The target is the copper-sensing transcriptional repressor CsoR from Clostridium: MSQRDSKKDIQVRLRRIEGQVKGIEKMMDNDACCKEVLVQIAAVRAAINKVGTLILKNFAQECMIKEDATIEEEAKIDELLSTLTMFMK

The starting design is a 91-residue minibinder: GDDDDDDDDVDDLIIELEFLLSLQEFILAFIIFLIKPYKREVKKAEAGNGDGSKESRRELRRKLRRSIIEALEIIQDLDDEAQEIVRALAQ

Predicted starting complex, target first:
Amino acid sequence: MSQRDSKKDIQVRLRRIEGQVKGIEKMMDNDACCKEVLVQIAAVRAAINKVGTLILKNFAQECMIKEDATIEEEAKIDELLSTLTMFMK
Amino acid sequence: GDDDDDDDDVDDLIIELEFLLSLQEFILAFIIFLIKPYKREVKKAEAGNGDGSKESRRELRRKLRRSIIEALEIIQDLDDEAQEIVRALAQ
Repeated sequence: MSQRDSKKDIQVRLRRIEGQVKGIEKMMDNDACCKEVLVQIAAVRAAINKVGTLILKNFAQECMIKEDATIEEEAKIDELLSTLTMFMK
Repeated sequence: GDDDDDDDDVDDLIIELEFLLSLQEFILAFIIFLIKPYKREVKKAEAGNGDGSKESRRELRRKLRRSIIEALEIIQDLDDEAQEIVRALAQ
């Protein structure tokens, strides 16, 4: 699994999100109605969530790349469990 | 006017988006549910009480890896569906 290609994809998505956030700022400057702004906020939330789950997938793959259950590999599973729990709230 | 009120369509799309996000949370909780039994089996093996076979632990870890990756792929599919809803909201 190429971590470099995934990182580039994530960066592209983050740049798009930046543009979306700037677009929301312009909507506020133009007195867009609250419902229109909230729709765009929902769009940004969905885009950020996609980035988060992509990062989680990459992290899970790295934590589990080795099949041996050594102390070091089990610590990676513990990190995965802790990270998932944090990401969920 | 002769235009339909599209507030109900927007509300329906927002509800669907919230539902997709809730499904993601459920699937993430399911992944945690898969990891905890695995950790118990590894702990048993370290204490000499469970199946001590290296091949058995490798197979259990391989099954866990596959299940987690498949669950995360489902989450990615839900994200893709959410993006389609976002695109519809922008119309």

The site is mostly helical, with a loop running from the target's Met64 to Ala69. The binder's first helix lies against target residues including Leu81, Leu84 and Met88, while its second runs from the loop past Lys57 and Lys50 to Val39. Every structure and outcome here is a computed prediction, untested by experiment. Mutations are always in the binder, and the residues they touch belong to the target.

What do Lys39Glu, Gln76Tyr and Val86Ala do to the starting design? Lys39 forms salt bridges with Glu74 and Asp78, Gln76 hydrogen bonds to Lys50 and the Thr53 backbone, and Val86 rests on Ala43. The round is predicted to diminish binding sharply. No reliable pose emerges, so the new contacts are unknown, though a glutamate facing acidic residues would probably be repelled.

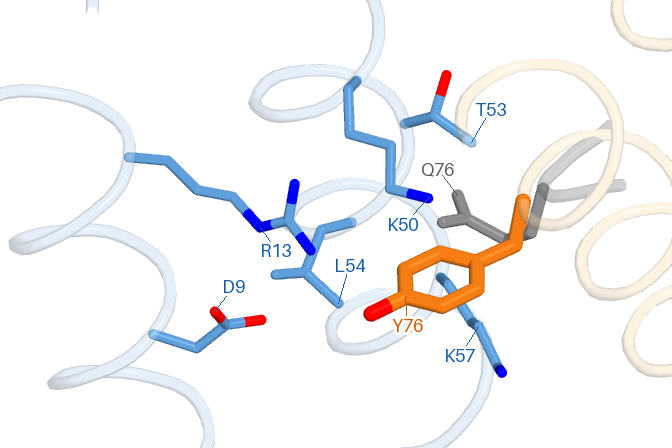
Gln76Tyr near the target's Lys50, Thr53 and Lys57, with the old side chain gray, the new one orange and target residues blue. Throughout, dashed lines are the polar contacts of just the one model drawn; a bond that most other predictions lack is treated as absent in the text.

How does the starting design respond to Tyr38Trp, Val86Leu and Leu89Arg? Tyr38 hydrogen bonds to Glu74 and leans on Ile77, Val86 meets Ala43, and Leu89 meets Val39. This set is predicted to be severely damaging. The binder's placement is again uncertain; larger side chains may crowd the interface, and arginine is an unlikely partner for valine.

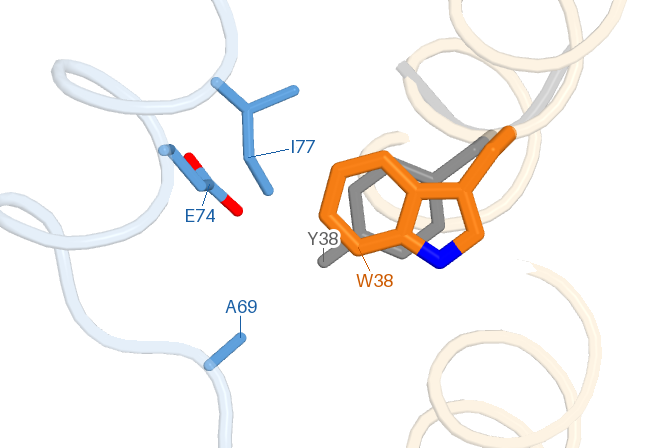
Tyr38Trp beside the target's Ala69, Glu74 and Ile77.

What about Arg61Lys with Leu89Tyr? Arg61 hydrogen bonds to the Cys63 and Lys66 backbone, pairs with Glu73 and Glu74, and touches Ile77; Leu89 sits against Val39. The pair is predicted to be harmful. The pose shifts, leaving Lys61 with Ile65 and Glu74 and bringing Tyr89 to Glu36. Binder Ile35 loses target Leu80, so weaker hydrophobic packing may contribute.

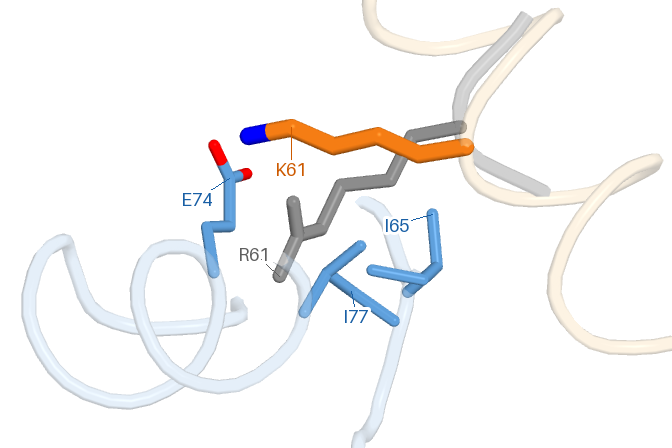
Arg61Lys with the target's Ile65, Glu74 and Ile77, the old binder laid onto the new pose.

Where do Glu25Tyr, Arg62Lys and Leu72Phe lead? Glu25 only grazes Met88, Arg62 pairs with Glu67, and Leu72 lies along Lys57. Together they are predicted to boost binding, and this becomes the best design so far. Tyr25 settles onto Met88 and Phe72 reaches Leu56 and Ala60 as well as Lys57, while Lys62 hardly meets Glu67. The rings plausibly cover more nonpolar surface, although their separate contributions are unknown.

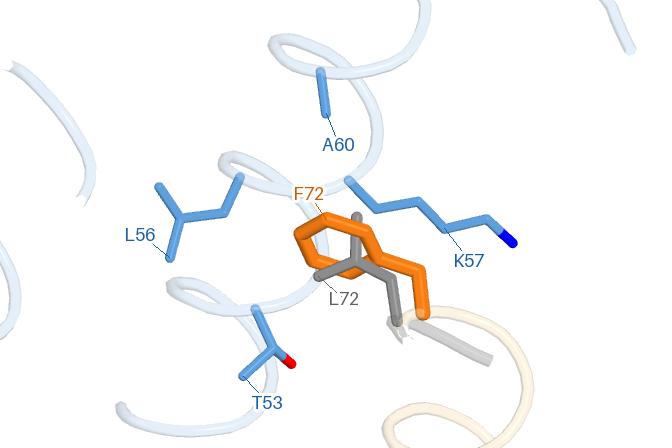
Leu72Phe among the target's Thr53, Leu56, Lys57 and Ala60.

What happens when Gln76Asp, Asp79Asn and Gln83Glu are added? Gln76 now rests on Lys57, Asp79 pairs with Lys50 and hydrogen bonds to Thr53, and Gln83 skims Ala46, Ala47 and Lys50. The combination is predicted to be beneficial and is carried forward. Asp76 forms a salt bridge with Lys57, Glu83 pairs with Arg13 and Lys50, and Asn79 keeps the Thr53 bond. The acids seem better distributed along this basic stretch.

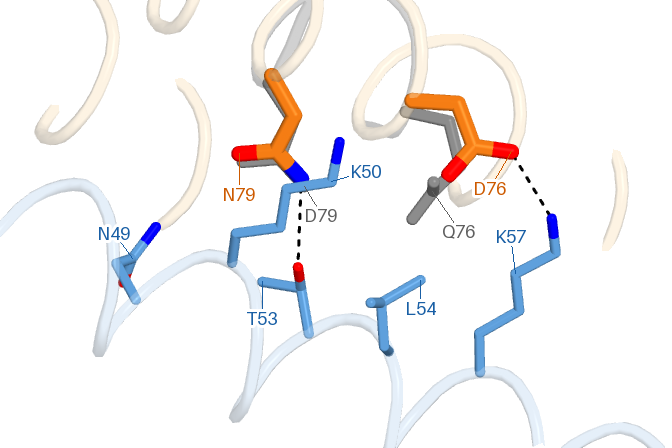
Asp79Asn and Gln76Asp facing the target's Lys50, Thr53 and Lys57.

How do Leu17Met, Ile31Ser and Arg57Pro fare? Leu17 covers Ala42 and Ala46, Ile31 contacts Leu84, and Arg57 brushes Ala69. They are predicted to be deleterious, so the best design so far stands. Met17 and Pro57 keep similar contacts, but Ser31 nearly loses Leu84. A small polar residue probably suits that nonpolar spot poorly, and proline could also strain the second helix.

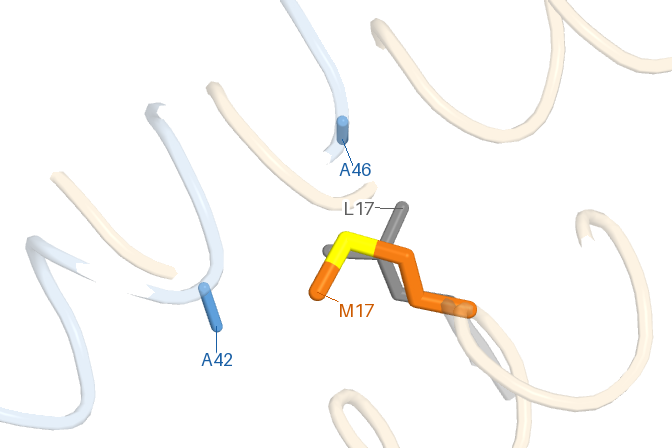
Leu17Met over the target's Ala42 and Ala46.

What follows from Gln24Tyr, Arg57Tyr and Arg61His? Gln24 hydrogen bonds to Asn49, and Arg57 is just within reach of Ala69. Arg61 engages the loop backbone, Glu73, Glu74 and Ile77. Here the mutations are predicted to diminish binding. Tyr24 lies against Asn49 and Thr53, and Tyr57 against Ala69. His61 still meets the loop but loses Glu73, Glu74 and Ile77, perhaps because it is too short to span both regions.

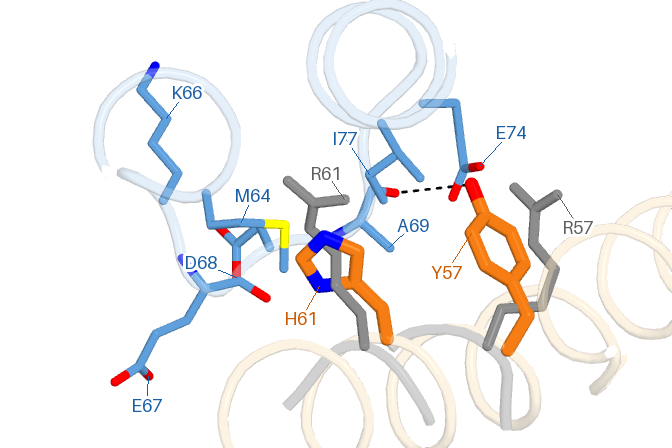
Arg61His and Arg57Tyr by the target's Met64, Glu67, Ala69 and Ile77.

What is the effect of Leu28His, Lys39Arg and Asn79Tyr? Leu28 nestles among Leu56, Phe87 and Met88, Lys39 pairs with Asp78, and Asn79 touches Lys50 and hydrogen bonds to Thr53. The round is predicted to be very harmful. His28 loses Leu56 and Tyr79 loses the hydrogen bond, although Arg39 adds contacts with Glu74, Ile77 and Leu81. Putting a polar ring in a hydrophobic cluster is one likely cost.

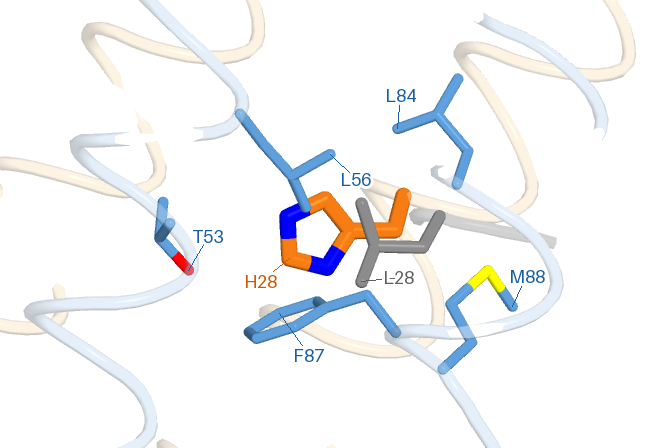
Leu28His amid the target's Leu56, Leu84, Phe87 and Met88.

How does Arg61Lys behave alongside Leu17Phe? Arg61 links the loop to Glu73, Glu74 and Ile77, and Leu17 lies over Ala42 and Ala46. This pairing is predicted to be damaging. Phe17 touches the same alanines, while Lys61 keeps much of the network but gives up Cys63, Ala69 and Glu74. Lysine may fill this space less fully than arginine's broad, flat end, though the new ring could share the blame.

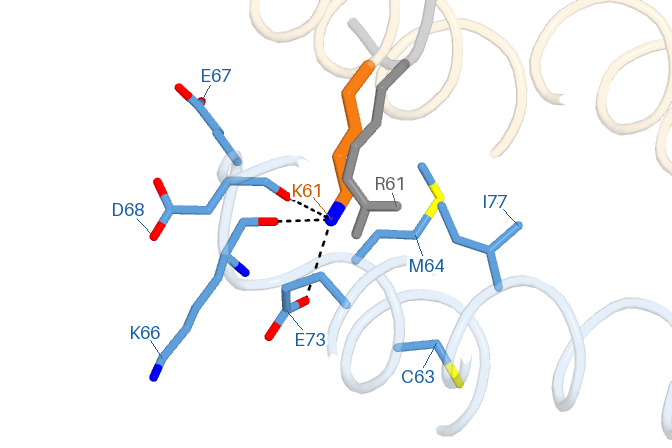
Arg61Lys near the target's Cys63, Lys66, Asp68, Glu73 and Ile77.

What comes of Gln24Val and Tyr38Ala? Gln24 hydrogen bonds to Asn49, while Tyr38 bonds to Glu74 and lies against Ile77. The two are predicted to be deleterious. Val24 only skims Thr53, Ala38 makes no lasting contact, and binder Arg61 loses bonds to the target's Lys66 and Asp68 backbone. Removing the tyrosine probably leaves a gap near the loop.

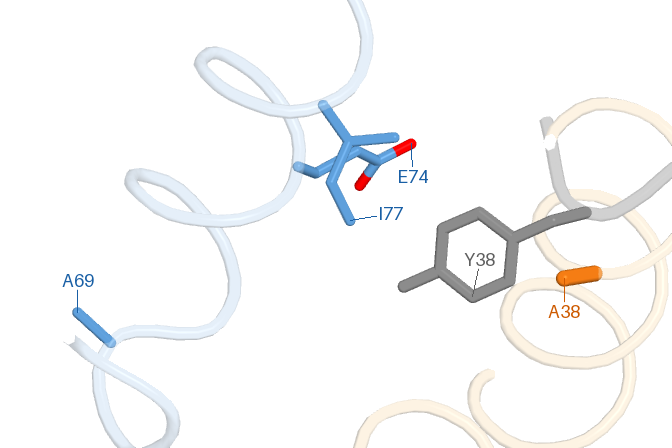
Tyr38Ala opposite the target's Ala69, Glu74 and Ile77.

And what of Arg61Tyr with Ile69Phe? Arg61 holds its backbone bonds and salt bridges around the loop, whereas Ile69 has no consistent partner. The round is predicted to be advantageous, giving a new best design so far. Tyr61 lies against Met64, Glu67, Asp68, Ala69, Glu73 and Ile77 and bonds to the Lys66 backbone; Phe69 reaches Gln61 and Met64. Broad packing appears to matter more here than the lost salt bridges, though neither ring is tested alone.

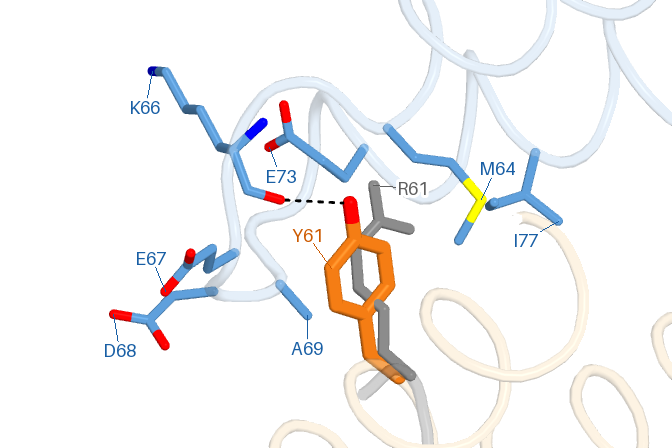
Arg61Tyr against the target's Met64, Lys66, Glu67, Asp68, Ala69, Glu73 and Ile77.

What changes with Asp76Leu and Leu89Val? Asp76 has a salt bridge to Lys57, and Leu89 contacts Val39. These mutations are predicted to diminish binding. Val89 retains Val39, and Leu76 spreads over Lys50, Thr53, Leu54 and Lys57, but the salt bridge goes, as does the bond from binder Asn79 to target Thr53. Extra packing seems a poor trade for these polar interactions.

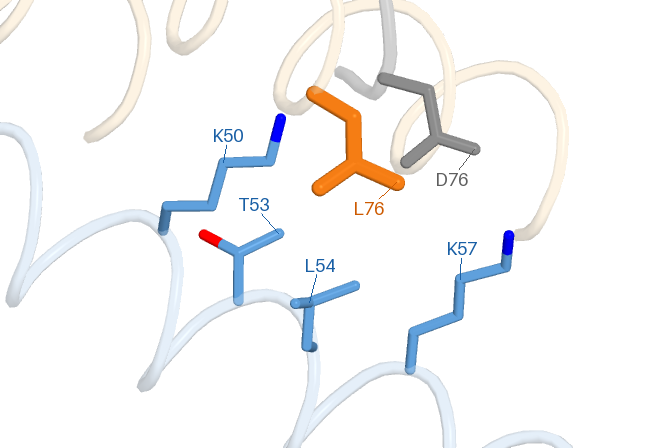
Asp76Leu beside the target's Lys50, Thr53, Leu54 and Lys57.

How does Gln24Val do with Ala29Glu and Ala90Leu? Gln24 bonds to Asn49, Ala29 touches Met88, and Ala90 makes no regular contact. The set is predicted to be helpful, and all three are kept. Leu90 reaches Ala43, Glu29 stays on Met88, and Val24 again only skims Thr53. Added nonpolar contact at the binder's end may explain the gain. The Asn49 bond looks dispensable, which points to Tyr38Ala as the likelier problem earlier.

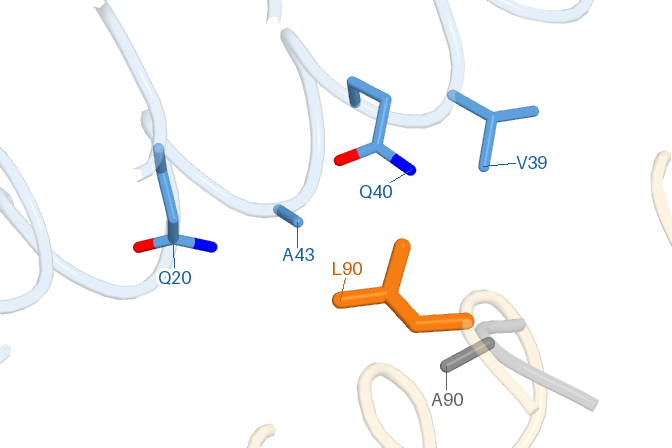
Ala90Leu near the target's Gln20, Val39, Gln40 and Ala43.

Do Lys43Ala, Glu46Arg and Arg65Lys make a difference? Lys43 and Glu46 lack stable partners, while Arg65 bonds to the Met64 backbone and touches Met64 and Glu67. They are predicted to be neutral and are not adopted. Lys65 preserves the backbone bond and pairs with Glu67, Ala43 stays clear of the target, and Arg46 just brushes Glu74. Little changes at the interface, which fits the result.

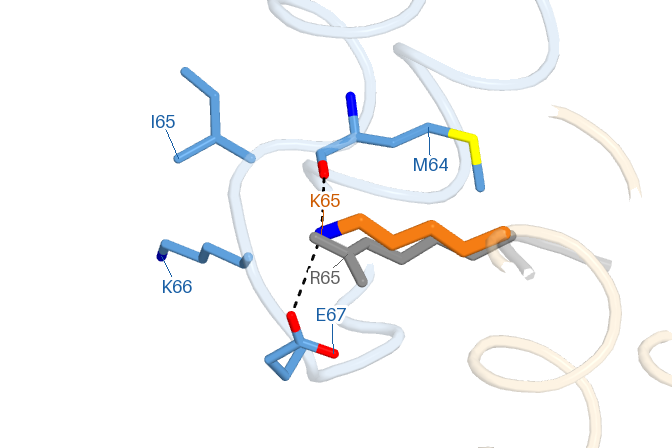
Arg65Lys along the target's Met64, Ile65, Lys66 and Glu67.

What do Lys39Arg, Arg65Phe and Leu89Gln bring? Lys39 pairs with Asp78 and touches Leu81, Arg65 holds the Met64 backbone, and Leu89 meets Val39. The round is predicted to be strongly deleterious. Phe65 reaches Ala60, Cys63, Met64, Ile77 and Leu80 but cannot make the backbone bond. Arg39 trades Leu81 for Ile77, Gln89 loses Val39, and binder Tyr38 loses target Glu74. These losses apparently outweigh the new packing.

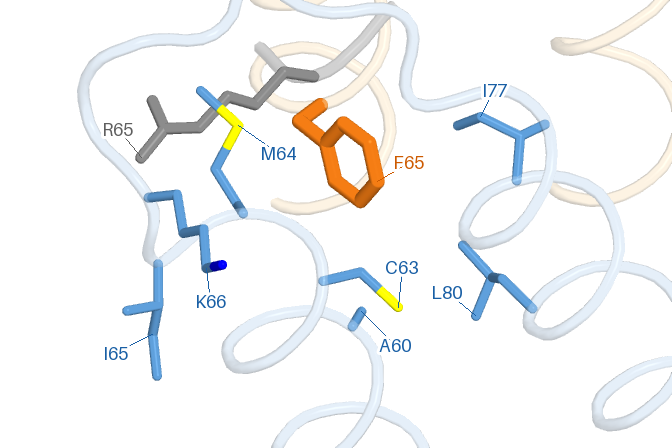
Arg65Phe among the target's Ala60, Cys63, Met64, Ile77 and Leu80.

What if Arg65Lys comes with Ile32Val? Arg65 contacts Met64, its backbone and Glu67, and Ile32 lies among Leu81, Leu84 and Met88. The pair is predicted to be tolerated, leaving the best design so far unchanged. Val32 keeps the same partners, and Lys65 again bonds to the backbone and pairs with Glu67. Both replacements seem similar enough to do the same jobs.

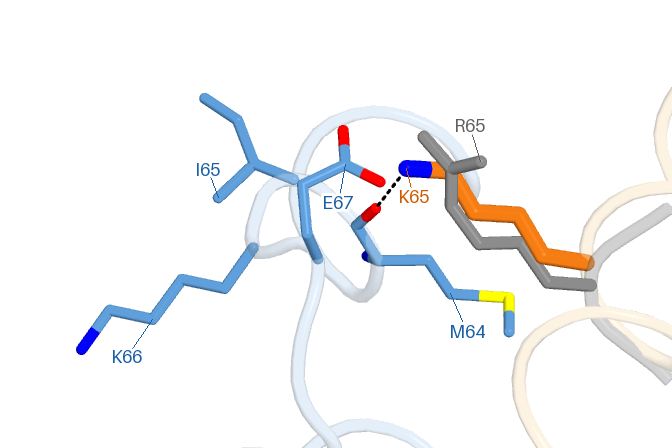
Arg65Lys next to the target's Met64, Lys66 and Glu67.

How do Leu28Ile and Arg65Leu compare? Leu28 touches Leu56, Phe87 and Met88, and Arg65 hydrogen bonds to the Met64 backbone. These are predicted to be harmful. Ile28 loses Leu56, as histidine did, and Leu65 stays near Met64 and Glu67 without the bond. Leucine's shape may matter at position 28, and a hydrogen bond donor at 65.

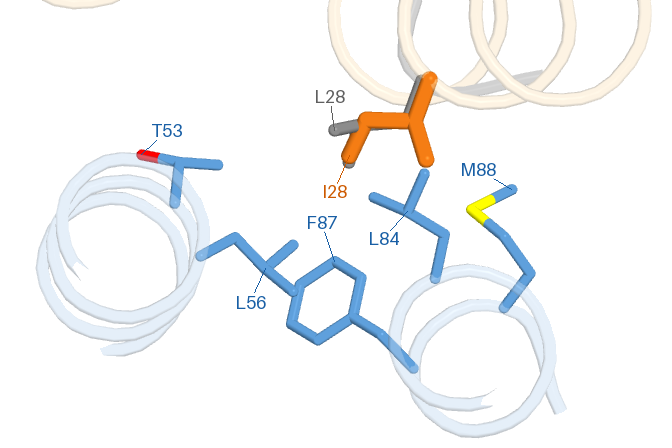
Leu28Ile facing the target's Leu56, Phe87 and Met88.

What results from Leu17Val, Glu18Ser and Glu83Asp? Leu17 covers Ala42 and Ala46, Glu18 pairs with Arg45, and Glu83 pairs with Arg13 and Lys50. The mutations are predicted to be harmless but bring no gain, and are not kept. Val17 only grazes Ala46, Ser18 hydrogen bonds to Arg45, and Asp83 retains Lys50 but not Arg13. The lost contacts may contribute little.

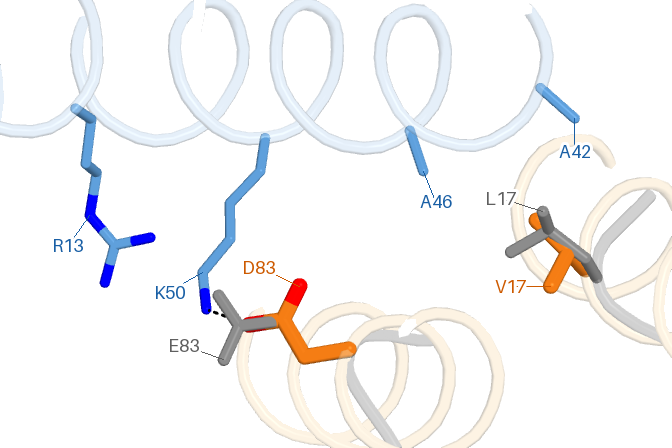
Glu83Asp and Leu17Val with the target's Arg13, Ala42, Ala46 and Lys50.

What is the outcome of Ile31Phe, Lys36Phe and Leu89Ile? Ile31 rests against Leu84, Lys36 against Leu81, and Leu89 against Val39. The combination is predicted to diminish binding. Phe31 keeps Leu84, but binder Ile32 loses it; Phe36 finds no lasting partner, and Ile89 scarcely reaches Val39. Extra bulk may disturb an already close fit.

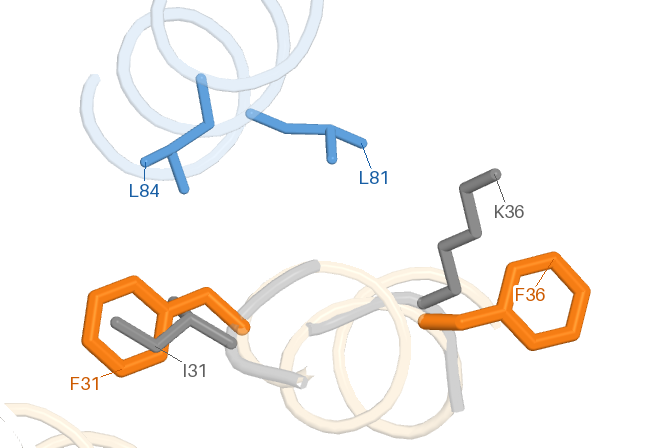
Ile31Phe and Lys36Phe by the target's Leu81 and Leu84.

The best design overall comes from the round that adds Gln24Val, Ala29Glu and Ala90Leu. It also carries Glu25Tyr, Arg61Tyr, Arg62Lys, Ile69Phe, Leu72Phe, Gln76Asp, Asp79Asn and Gln83Glu, and it is predicted, with a confidently modelled interface, to bind far better than the starting design.

Its sequence is: GDDDDDDDDVDDLIIELEFLLSLVYFILEFIIFLIKPYKREVKKAEAGNGDGSKESRRELYKKLRRSIFEAFEIIDDLNDEAEEIVRALLQ

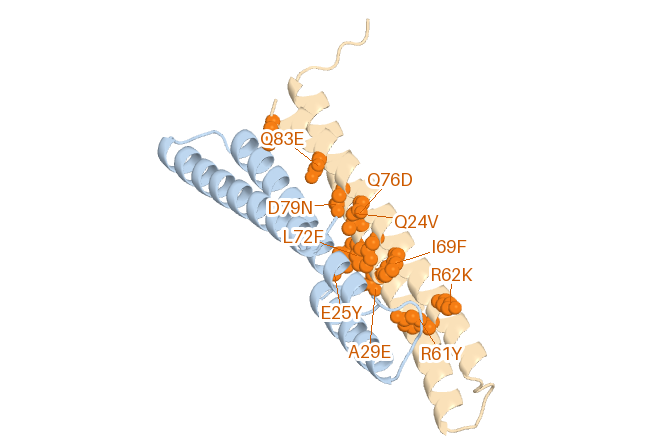
The final complex, with the target pale blue, the binder pale orange and side chains that differ from the start as orange spheres.

On the binder's first helix, the predictions favor aliphatic residues at 28, 31, 32 and 35 against the target's Leu56, Leu80, Leu81, Leu84, Phe87 and Met88, with Tyr25 also covering Met88. Binder Tyr38 and Lys39 suit the target's Glu74 and Asp78. On the second helix, they favor aromatics at 61, 69 and 72, beside the target's loop and Leu56, and arginine or lysine at 65 to bond to the target's Met64 backbone. Acids at binder positions 76 and 83 complement the target's Lys57 and Lys50, Asn79 bonds to its Thr53, and leucines at 89 and 90 cover its Val39 and Ala43.

Since mutations come in groups, the warnings are inferences too. The predictions disfavor polar residues at binder positions 28 and 31, an acid at 39, replacing Tyr38 or Leu89, lysine or histidine at 61, and nonpolar residues that sacrifice the bond at 65 or the salt bridge at 76.